A nanobody against a bacterial acylphosphatase, mutation by mutation

The target was an acylphosphatase from Pseudomonadota, one of a family of small enzymes that split acyl phosphates; the sequence used may be a single domain of the protein. The binder was a nanobody, a single antibody domain that usually recognizes its target through three variable loops, CDR1, CDR2 and CDR3. Nothing here was measured in a laboratory: the structures and the effects of mutations all came from a predictive model.

Target sequence: MADTGRDAETAVRIIVRGRVQGVGYRAFVLSQAQARGIAGWVRNRRNGDVEAVFAGPGGAVKALCEICREGPPYAAVEALDIIPADRQELSEVDMQDRFVLRPTL

Starting nanobody: QVQLVESGGGLVQAGGSLRLSCAASGNTFSISITGWYRQTPGSQRELVATIILYSDRPAGNTNYVDSVKGRFTISGDNAKNTVYLQMSSLKPEDTAVYYCNLFAFPGSGTRAYPYWGQGTQVTVSS

Predicted complex (target, then binder):
Amino acid sequence: MADTGRDAETAVRIIVRGRVQGVGYRAFVLSQAQARGIAGWVRNRRNGDVEAVFAGPGGAVKALCEICREGPPYAAVEALDIIPADRQELSEVDMQDRFVLRPTL
Amino acid sequence: QVQLVESGGGLVQAGGSLRLSCAASGNTFSISITGWYRQTPGSQRELVATIILYSDRPAGNTNYVDSVKGRFTISGDNAKNTVYLQMSSLKPEDTAVYYCNLFAFPGSGTRAYPYWGQGTQVTVSS
């Protein structure tokens, strides 16, 4: 921890597989991120996955990832991979917008 | 266009209860987030609670900020296109203008589009 008295800032990319599109998963992620003050984004992938980047205090980011393994009631999460976000992905996070939806890729 | 109308605000003693209603018209989206925000003068709007709504199935996850957990309950009635916030054990710190909000999720749209109601005043006297 470089800064006194604060959680270390962290950023991760997640890939979520399973029945996670058309079931409110992106809405779930947006709601959970807003409640935790986490910046980043979420989007559908054309292969059926959901992808997100979370940036914020490490403890809050960790908690968000854990709740994302559960997902909303109509989702069935089969796997959730956590990957460190690279510099380009971090530059795409707009701290003014907090947490946003991005177009499907 | 989606229009949101809040009701149910008013003056209440600490420890009391109120039920806020948010009636939505024109919502044709299959998935939306409806929620309540509150604002005191000189502050930014604060998220209070959200609920995920589906056009063809029961409402999904609810979420609350820590300061209202155990005291406030958000619920939806799809037949009436209405979302409620049941507020119990009210404290003077809950005094604020409460706004209903809806984020619509268009299919492959680039961004959720927010709709806001006009706000309803809740005043909790000590």
């Amino acid at each position: 921890m470089a800064d006194t008295g604060r959680d270390a800032e962290t950023a991760v990319r997640i890939i979520v597989r399973g029945r996670v599109q058309g079931v409110g998963y992106r809405a779930f992620v947006l709601s959970q991120a807003q409640a935790r003050g986490i910046a980043g984004w979420v989007r559908n992938r054309r292969n059926g996955d959901v992808e997100a980047v979370f940036a914020g205090p490490g403890g809050a980011v960790k908690a968000l990832c854990e709740i994302c393994r559960e997902g909303p009631p109509y989702a069935a999460v089969e796997a959730l991979d956590i990957i460190p976000a690279d510099r380009q992905e971090l530059s795409e996070v707009d701290m003014q917008d907090r947490f946003v939806l991005r177009p499907t890729l | 266009q989606v229009q949101l109308v809040e009701s149910g605000g008013g003056l209440v003693q600490a420890g009391g209860s109120l039920r806020l209603s948010c009636a939505a018209s024109g919502n044709t989206f299959s998935i939306s987030i409806t929620g309540w925000y509150r604002q005191t003068p000189g502050s930014q709007r604060e998220l209070v609670a959200t609920i995920i709504l589906y056009s063809d199935r029961p409402a999904g996850n609810t979420n609350y900020v820590d300061s209202v957990k155990g005291r406030f309950t958000i619920s939806g009635d799809n037949a009436k296109n209405t979302v409620y916030l049941q507020m119990s054990s009210l404290k003077p710190e809950d005094t604020a203008v409460y706004y209903c909000n809806l984020f619509a999720f268009p299919g492959s749209g680039t961004r959720a589009y927010p709709y806001w109601g006009q706000g309803t005043q809740v005043t909790v006297s000590s």

Residues were numbered sequentially along each chain, so the nanobody numbers may differ from those of standard antibody schemes. The starting design was the first baseline. The model did not place it on the target dependably, so no contact could be assigned to any of its residues. Each candidate below was compared with the baseline of the moment and replaced it only if predicted to be better.

The first candidate carried Y54W, in CDR2 of the binder. It was predicted to bind more weakly than the baseline, which stayed as it was. Tryptophan keeps an aromatic ring but is bulkier than tyrosine and lacks its hydroxyl group, and either difference may have mattered. With neither version placed dependably, the contacts could not settle the question.

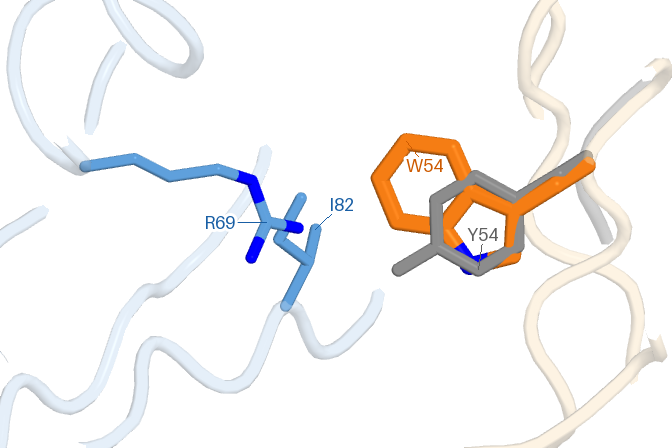
Close-up of Y54W, with the old side chain gray, the new one orange and the target's Arg69 and Ile82 blue; the old binder is laid onto the new pose. Each close-up shows one of several predicted models, with close polar atoms joined by dashes; only those that persist from model to model count as bonds in the text.

The next candidate carried I52V, also in CDR2. The mutation was disfavored by the calculation, and the baseline was kept. Valine is as water-shy as isoleucine but one carbon smaller, so the loss of bulk may have hurt. Again there was no trustworthy pose before or after, and this remained a guess.

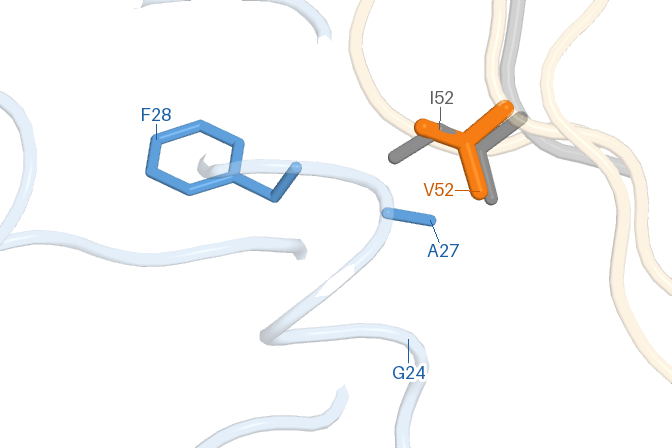
Close-up of I52V, with the target's Gly24, Ala27 and Phe28 drawn.

I52M tested the same binder position with a longer, unbranched side chain. Predicted affinity was lower here too, and the baseline did not change. Methionine is also hydrophobic, so greasiness alone did not seem to be enough at position 52; the shape of isoleucine may have counted. The uncertain placement of both versions left that unconfirmed.

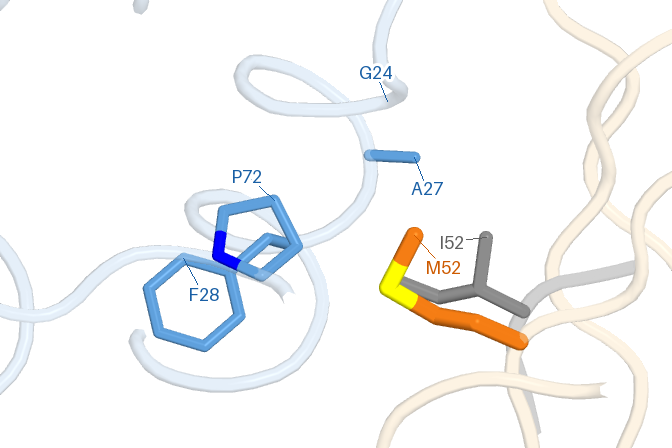
Close-up of I52M, with the target's Gly24, Ala27, Phe28 and Pro72 drawn.

Attention then moved to CDR3 with Y113S, which exchanged a large aromatic residue for a small polar one. The candidate was predicted to bind more tightly than the starting design, and it became the new baseline. Ser113 made no lasting contact with the target, so the benefit did not come from a new interaction of its own. Removing the bulk of tyrosine may have helped indirectly, but the contacts did not show how. The complex could now be read residue by residue.

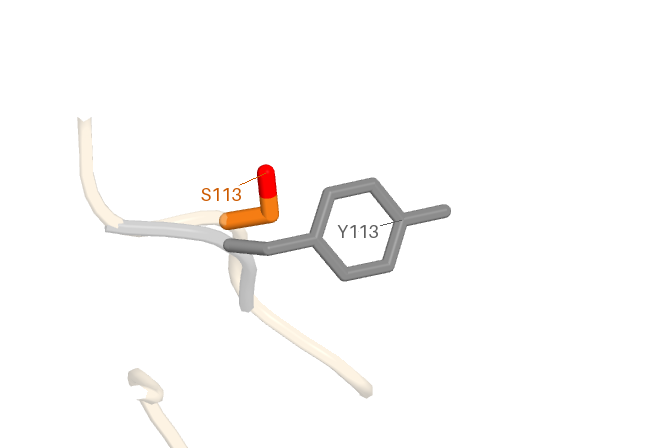
Close-up of Y113S; no target residue lies close enough to be drawn.

I33L, in CDR1, was made on the Y113S baseline. Predicted affinity was far higher, and the mutation was carried forward. In the baseline, the binder's Ile33 had rested against Ala27 and Leu30 on a helix of the target. Leu33 lay against Leu30 and Ser31 instead. Elsewhere in the binder, Tyr37 and Asn63 gained hydrogen bonds to the target's Gln34 and Ser31, and Leu47 came up against Gln34. Leucine and isoleucine have the same size and greasiness, so the difference probably lay in the shape of the side chain, which seemed to let the neighbors engage as well.

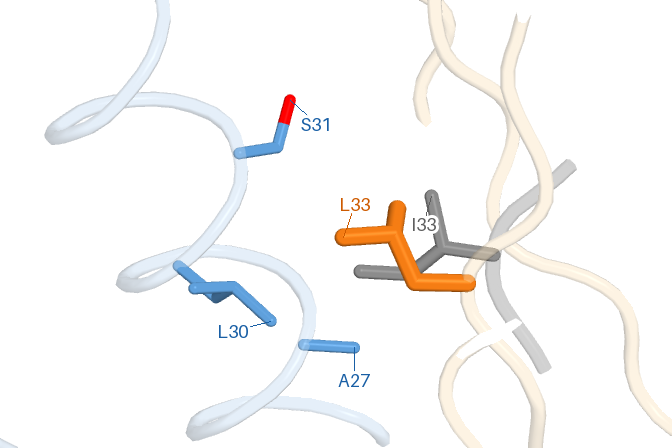
Close-up of I33L, with the target's Ala27, Leu30 and Ser31 drawn.

T50Y followed, at a CDR2 position facing the same helix. It was predicted to bind far more weakly, and the baseline stood. The binder's Thr50 had formed a hydrogen bond with the target's Ser31. Tyr50 kept that bond, added one to Gln32 and also lay against Ser31, yet the binder's Asn63 lost its hydrogen bonds to both the side chain and the backbone of Ser31. The larger tyrosine had probably crowded Asn63 out, gaining contacts of its own at a neighbor's expense.

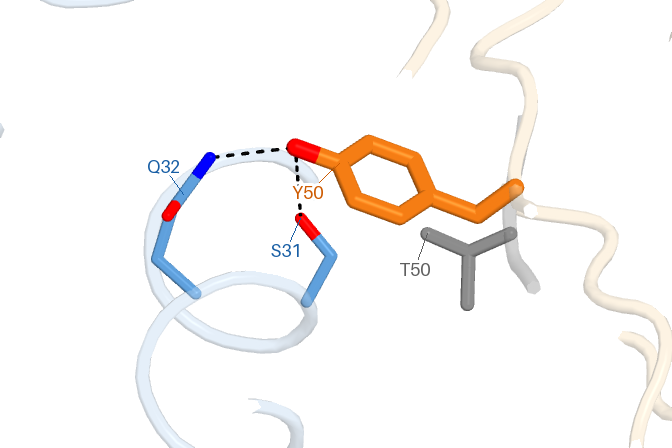
Close-up of T50Y, with the target's Ser31 and Gln32 drawn.

The following candidate carried R57L, toward the far end of CDR2. The calculation strongly disfavored it, and the baseline was retained. The binder's Arg57 had lain against Tyr74, in a loop of the target. With leucine there, the model no longer gave a dependable pose. Arginine carries a positive charge, which can sit favorably against an aromatic ring; leucine has no charge to offer, and this may be why the model disfavored it as a substitute.

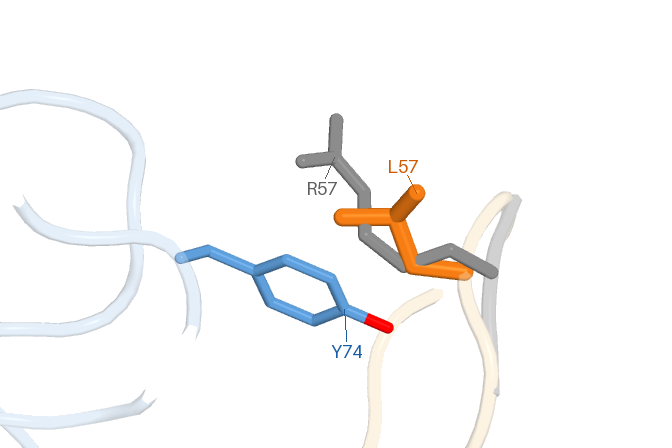
Close-up of R57L, with the target's Tyr74 drawn and the variant laid onto the earlier design's pose.

I31A trimmed a CDR1 side chain to a single methyl group. The mutation was expected to hurt badly, and the baseline remained in place. Ile31 of the binder had covered Gly22, Val23 and Gly24, a loop of the target. Once it was cut back to alanine, the complex could not be placed with any assurance. The likeliest reason is size: alanine has too little hydrophobic surface to cover that stretch.

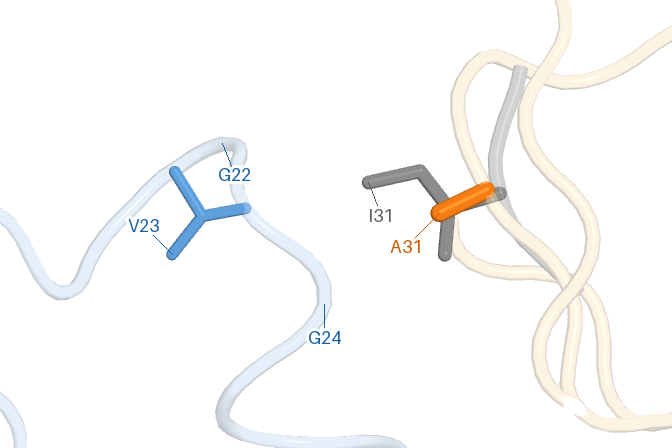
Close-up of I31A, with the target's Gly22, Val23 and Gly24 drawn.

G107A added one methyl group in CDR3. The candidate was favored by the calculation, and with this mutation added to Y113S and I33L it became the new baseline. The binder's Gly107 had made only slight contact with Arg26 and Thr104 of the target, and Ala107 made none that lasted. The contacts therefore did not explain the gain. Alanine is less flexible than glycine, so a steadier loop is one possibility, though nothing in the contacts confirmed it.

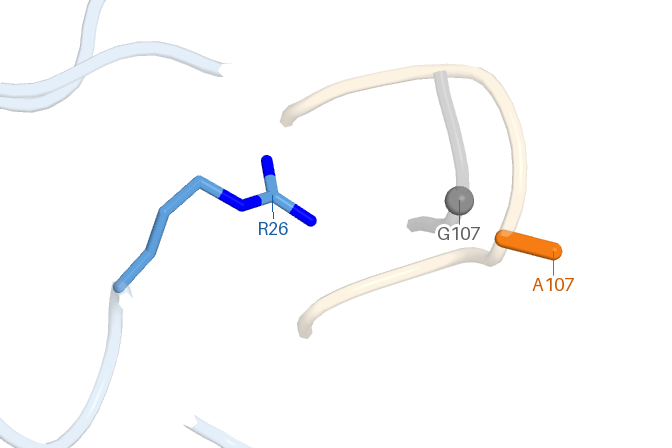
Close-up of G107A, with the target's Arg26 drawn.

Position 33 of the binder came up again with L33A. Predicted affinity fell a long way, and the baseline was unchanged. Leu33 had been resting on the target's Leu30 and Ser31; the shorter Ala33 reached only Ala27. The binder's Ile31 lost its hold on Val23, Leu47 left Gln34, and Thr50 lost its hydrogen bond to Ser31. Phe103 did gain contact with Gln34, but this did not make up the difference. Alanine was probably too small to fill the space leucine had occupied.

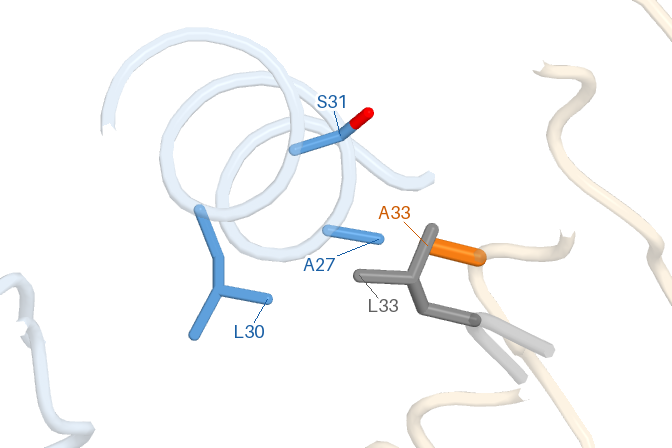
Close-up of L33A, with the target's Ala27, Leu30 and Ser31 drawn.

Y54K returned to the CDR2 tyrosine, this time with a dependable baseline pose for comparison. The candidate was predicted to bind far more weakly, and the baseline was kept. The side chain of the binder's Tyr54 had been hydrogen-bonded to the backbone of Val23, and the residue also lay against Val23, Gly24 and Tyr74 of the target. With lysine the placement was no longer reliable. Lysine has no ring and brings a positive charge, which probably suited this mostly uncharged patch poorly.

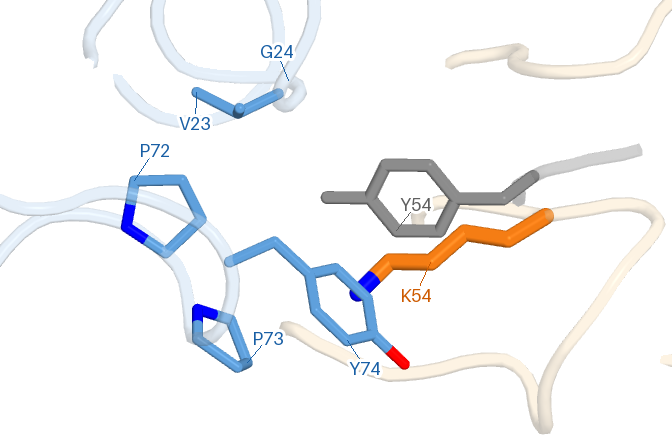
Close-up of Y54K, with the target's Val23, Gly24, Pro72, Pro73 and Tyr74 drawn and the variant laid onto the earlier design's pose.

S108E placed a negative charge in CDR3. The calculation put it level with the baseline, which was not replaced. The binder's Ser108 had only a glancing contact with Thr104 of the target. Glu108 kept that and added an equally light touch to Arg46. Opposite charges attract, but the contact was probably too slight to count for much.

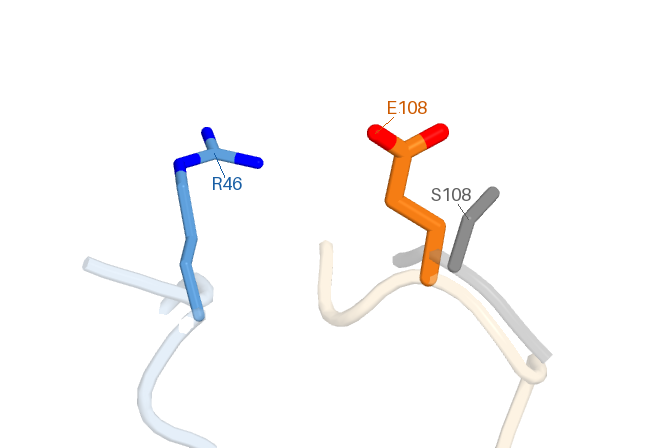
Close-up of S108E, with the target's Arg46 drawn.

R111Y, also in CDR3, replaced a charged side chain with an aromatic one. Predicted affinity was essentially the same, so the baseline carried on. Arg111 of the binder had made a marginal contact with the target's Leu101, whereas Tyr111 settled against Leu101, Arg102 and Pro103. The binder's Leu33 also picked up Ala27. The extra contacts brought no predicted gain, and nothing in them explained why.

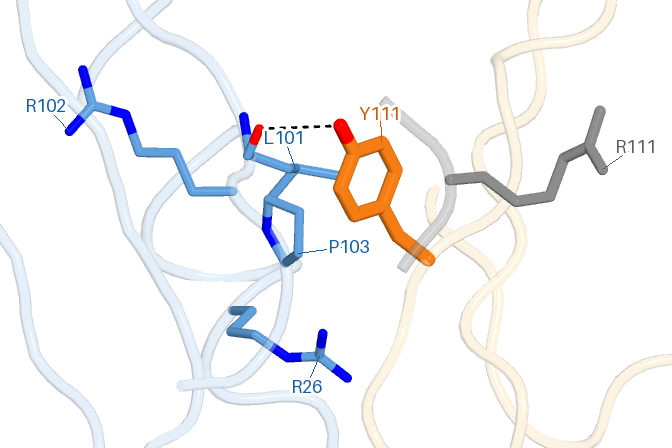
Close-up of R111Y, with the target's Arg26, Leu101, Arg102 and Pro103 drawn.

L33Y tried a large aromatic side chain at position 33. It was strongly disfavored by the calculation, and the baseline stayed. Leucine's contacts with Leu30 and Ser31 of the target could not be traced in the variant, because no dependable pose came out. Tyrosine is bulkier than leucine and carries a polar hydroxyl group, so it was probably a poor fit for a space that leucine filled well.

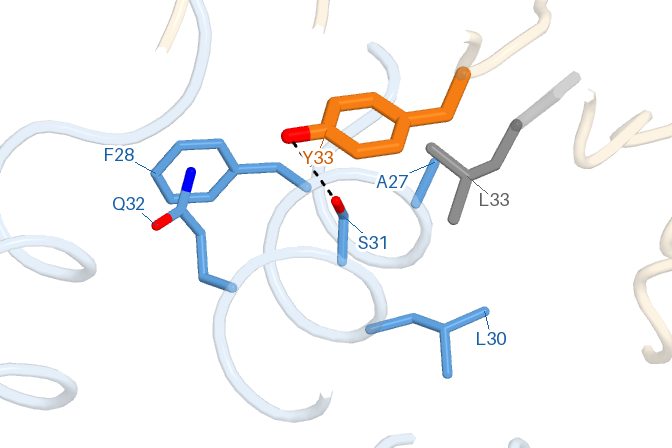
Close-up of L33Y, with the target's Ala27, Phe28, Leu30, Ser31 and Gln32 drawn.

F105L exchanged a CDR3 aromatic residue for a smaller hydrophobic one. The candidate was predicted to bind more weakly, and the baseline held. The binder's Phe105 had lain against Arg26, Ala27 and Leu101 of the target; Leu105 kept the last two but lost Arg26. The backbone of the binder's Ala107 gained a hydrogen bond to Thr104, without rescuing the prediction. Phenylalanine's larger, aromatic surface was probably what leucine could not replace beside Arg26.

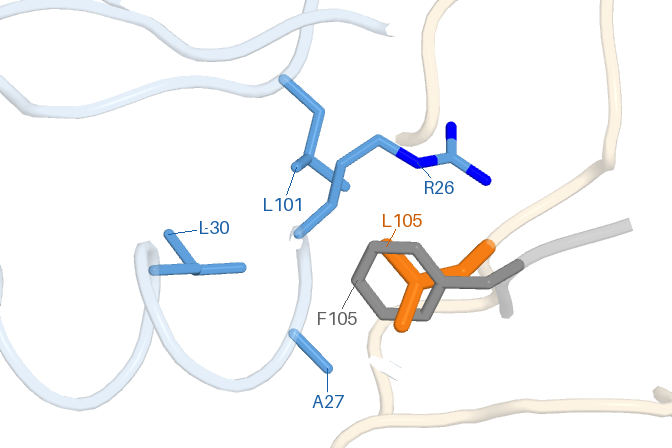
Close-up of F105L, with the target's Arg26, Ala27, Leu30 and Leu101 drawn.

L33I put the original isoleucine back at position 33, now alongside Y113S and G107A. It was predicted to bind far more weakly, and the baseline was not replaced. Ile33 touched Ala27, Leu30 and Ser31 of the target, one residue more than Leu33 did, so a count of neighbors would have misled. As the two side chains are equal in size and greasiness, shape again seemed the likeliest cause.

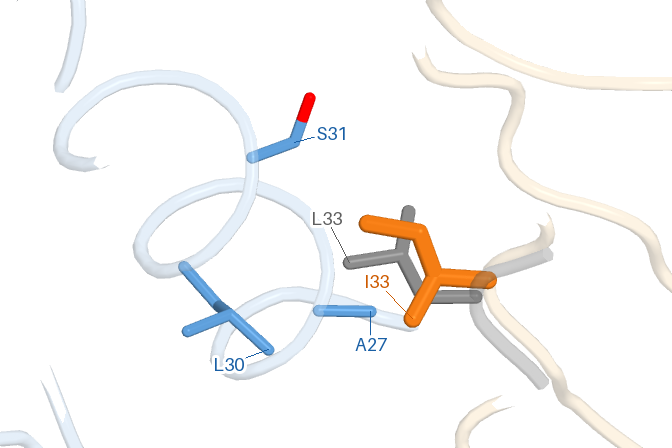
Close-up of L33I, with the target's Ala27, Leu30 and Ser31 drawn.

That was the last candidate. The best design overall was the baseline carrying Y113S + I33L + G107A, predicted to bind far more tightly than the starting nanobody and placed with confidence on the target.

Final nanobody: QVQLVESGGGLVQAGGSLRLSCAASGNTFSISLTGWYRQTPGSQRELVATIILYSDRPAGNTNYVDSVKGRFTISGDNAKNTVYLQMSSLKPEDTAVYYCNLFAFPASGTRASPYWGQGTQVTVSS

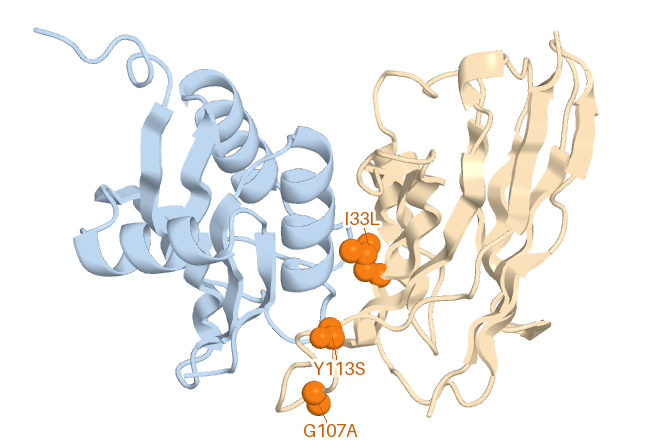
The whole final complex, with the target pale blue, the binder pale orange and the side chains that differ from the start shown as orange spheres.

Taken together, the predictions favor a binder that covers the target's helical stretch from Arg26 to Ala35 and the loops beside it. Binder position 33 calls for leucine: alanine, tyrosine and isoleucine all fared far worse. Position 31 needs a hydrophobic side chain with more bulk than alanine, to cover Gly22 to Gly24. Position 54 favors tyrosine, which combines a ring with a hydrogen bond to the backbone of Val23; lysine and tryptophan both lost ground, though tryptophan was tried only before the pose was dependable. The same doubt applies to position 52, where isoleucine, lying on Ala27 and Phe28 in the final design, was preferred to valine and methionine.

Around Ser31, the predictions favor a small hydrogen-bonding residue, threonine, at position 50, leaving room for Asn63. Arginine at 57 suits Tyr74 better than leucine does, and phenylalanine at 105 suits the surface around Arg26 better than leucine. Small residues at 113 and 107 were expected to help, for reasons the contacts leave open, while 108 and 111 tolerated the changes tried. The things to avoid are bulk at 50, trimming at 31 or 33, and the assumption that more contacts must mean higher predicted affinity.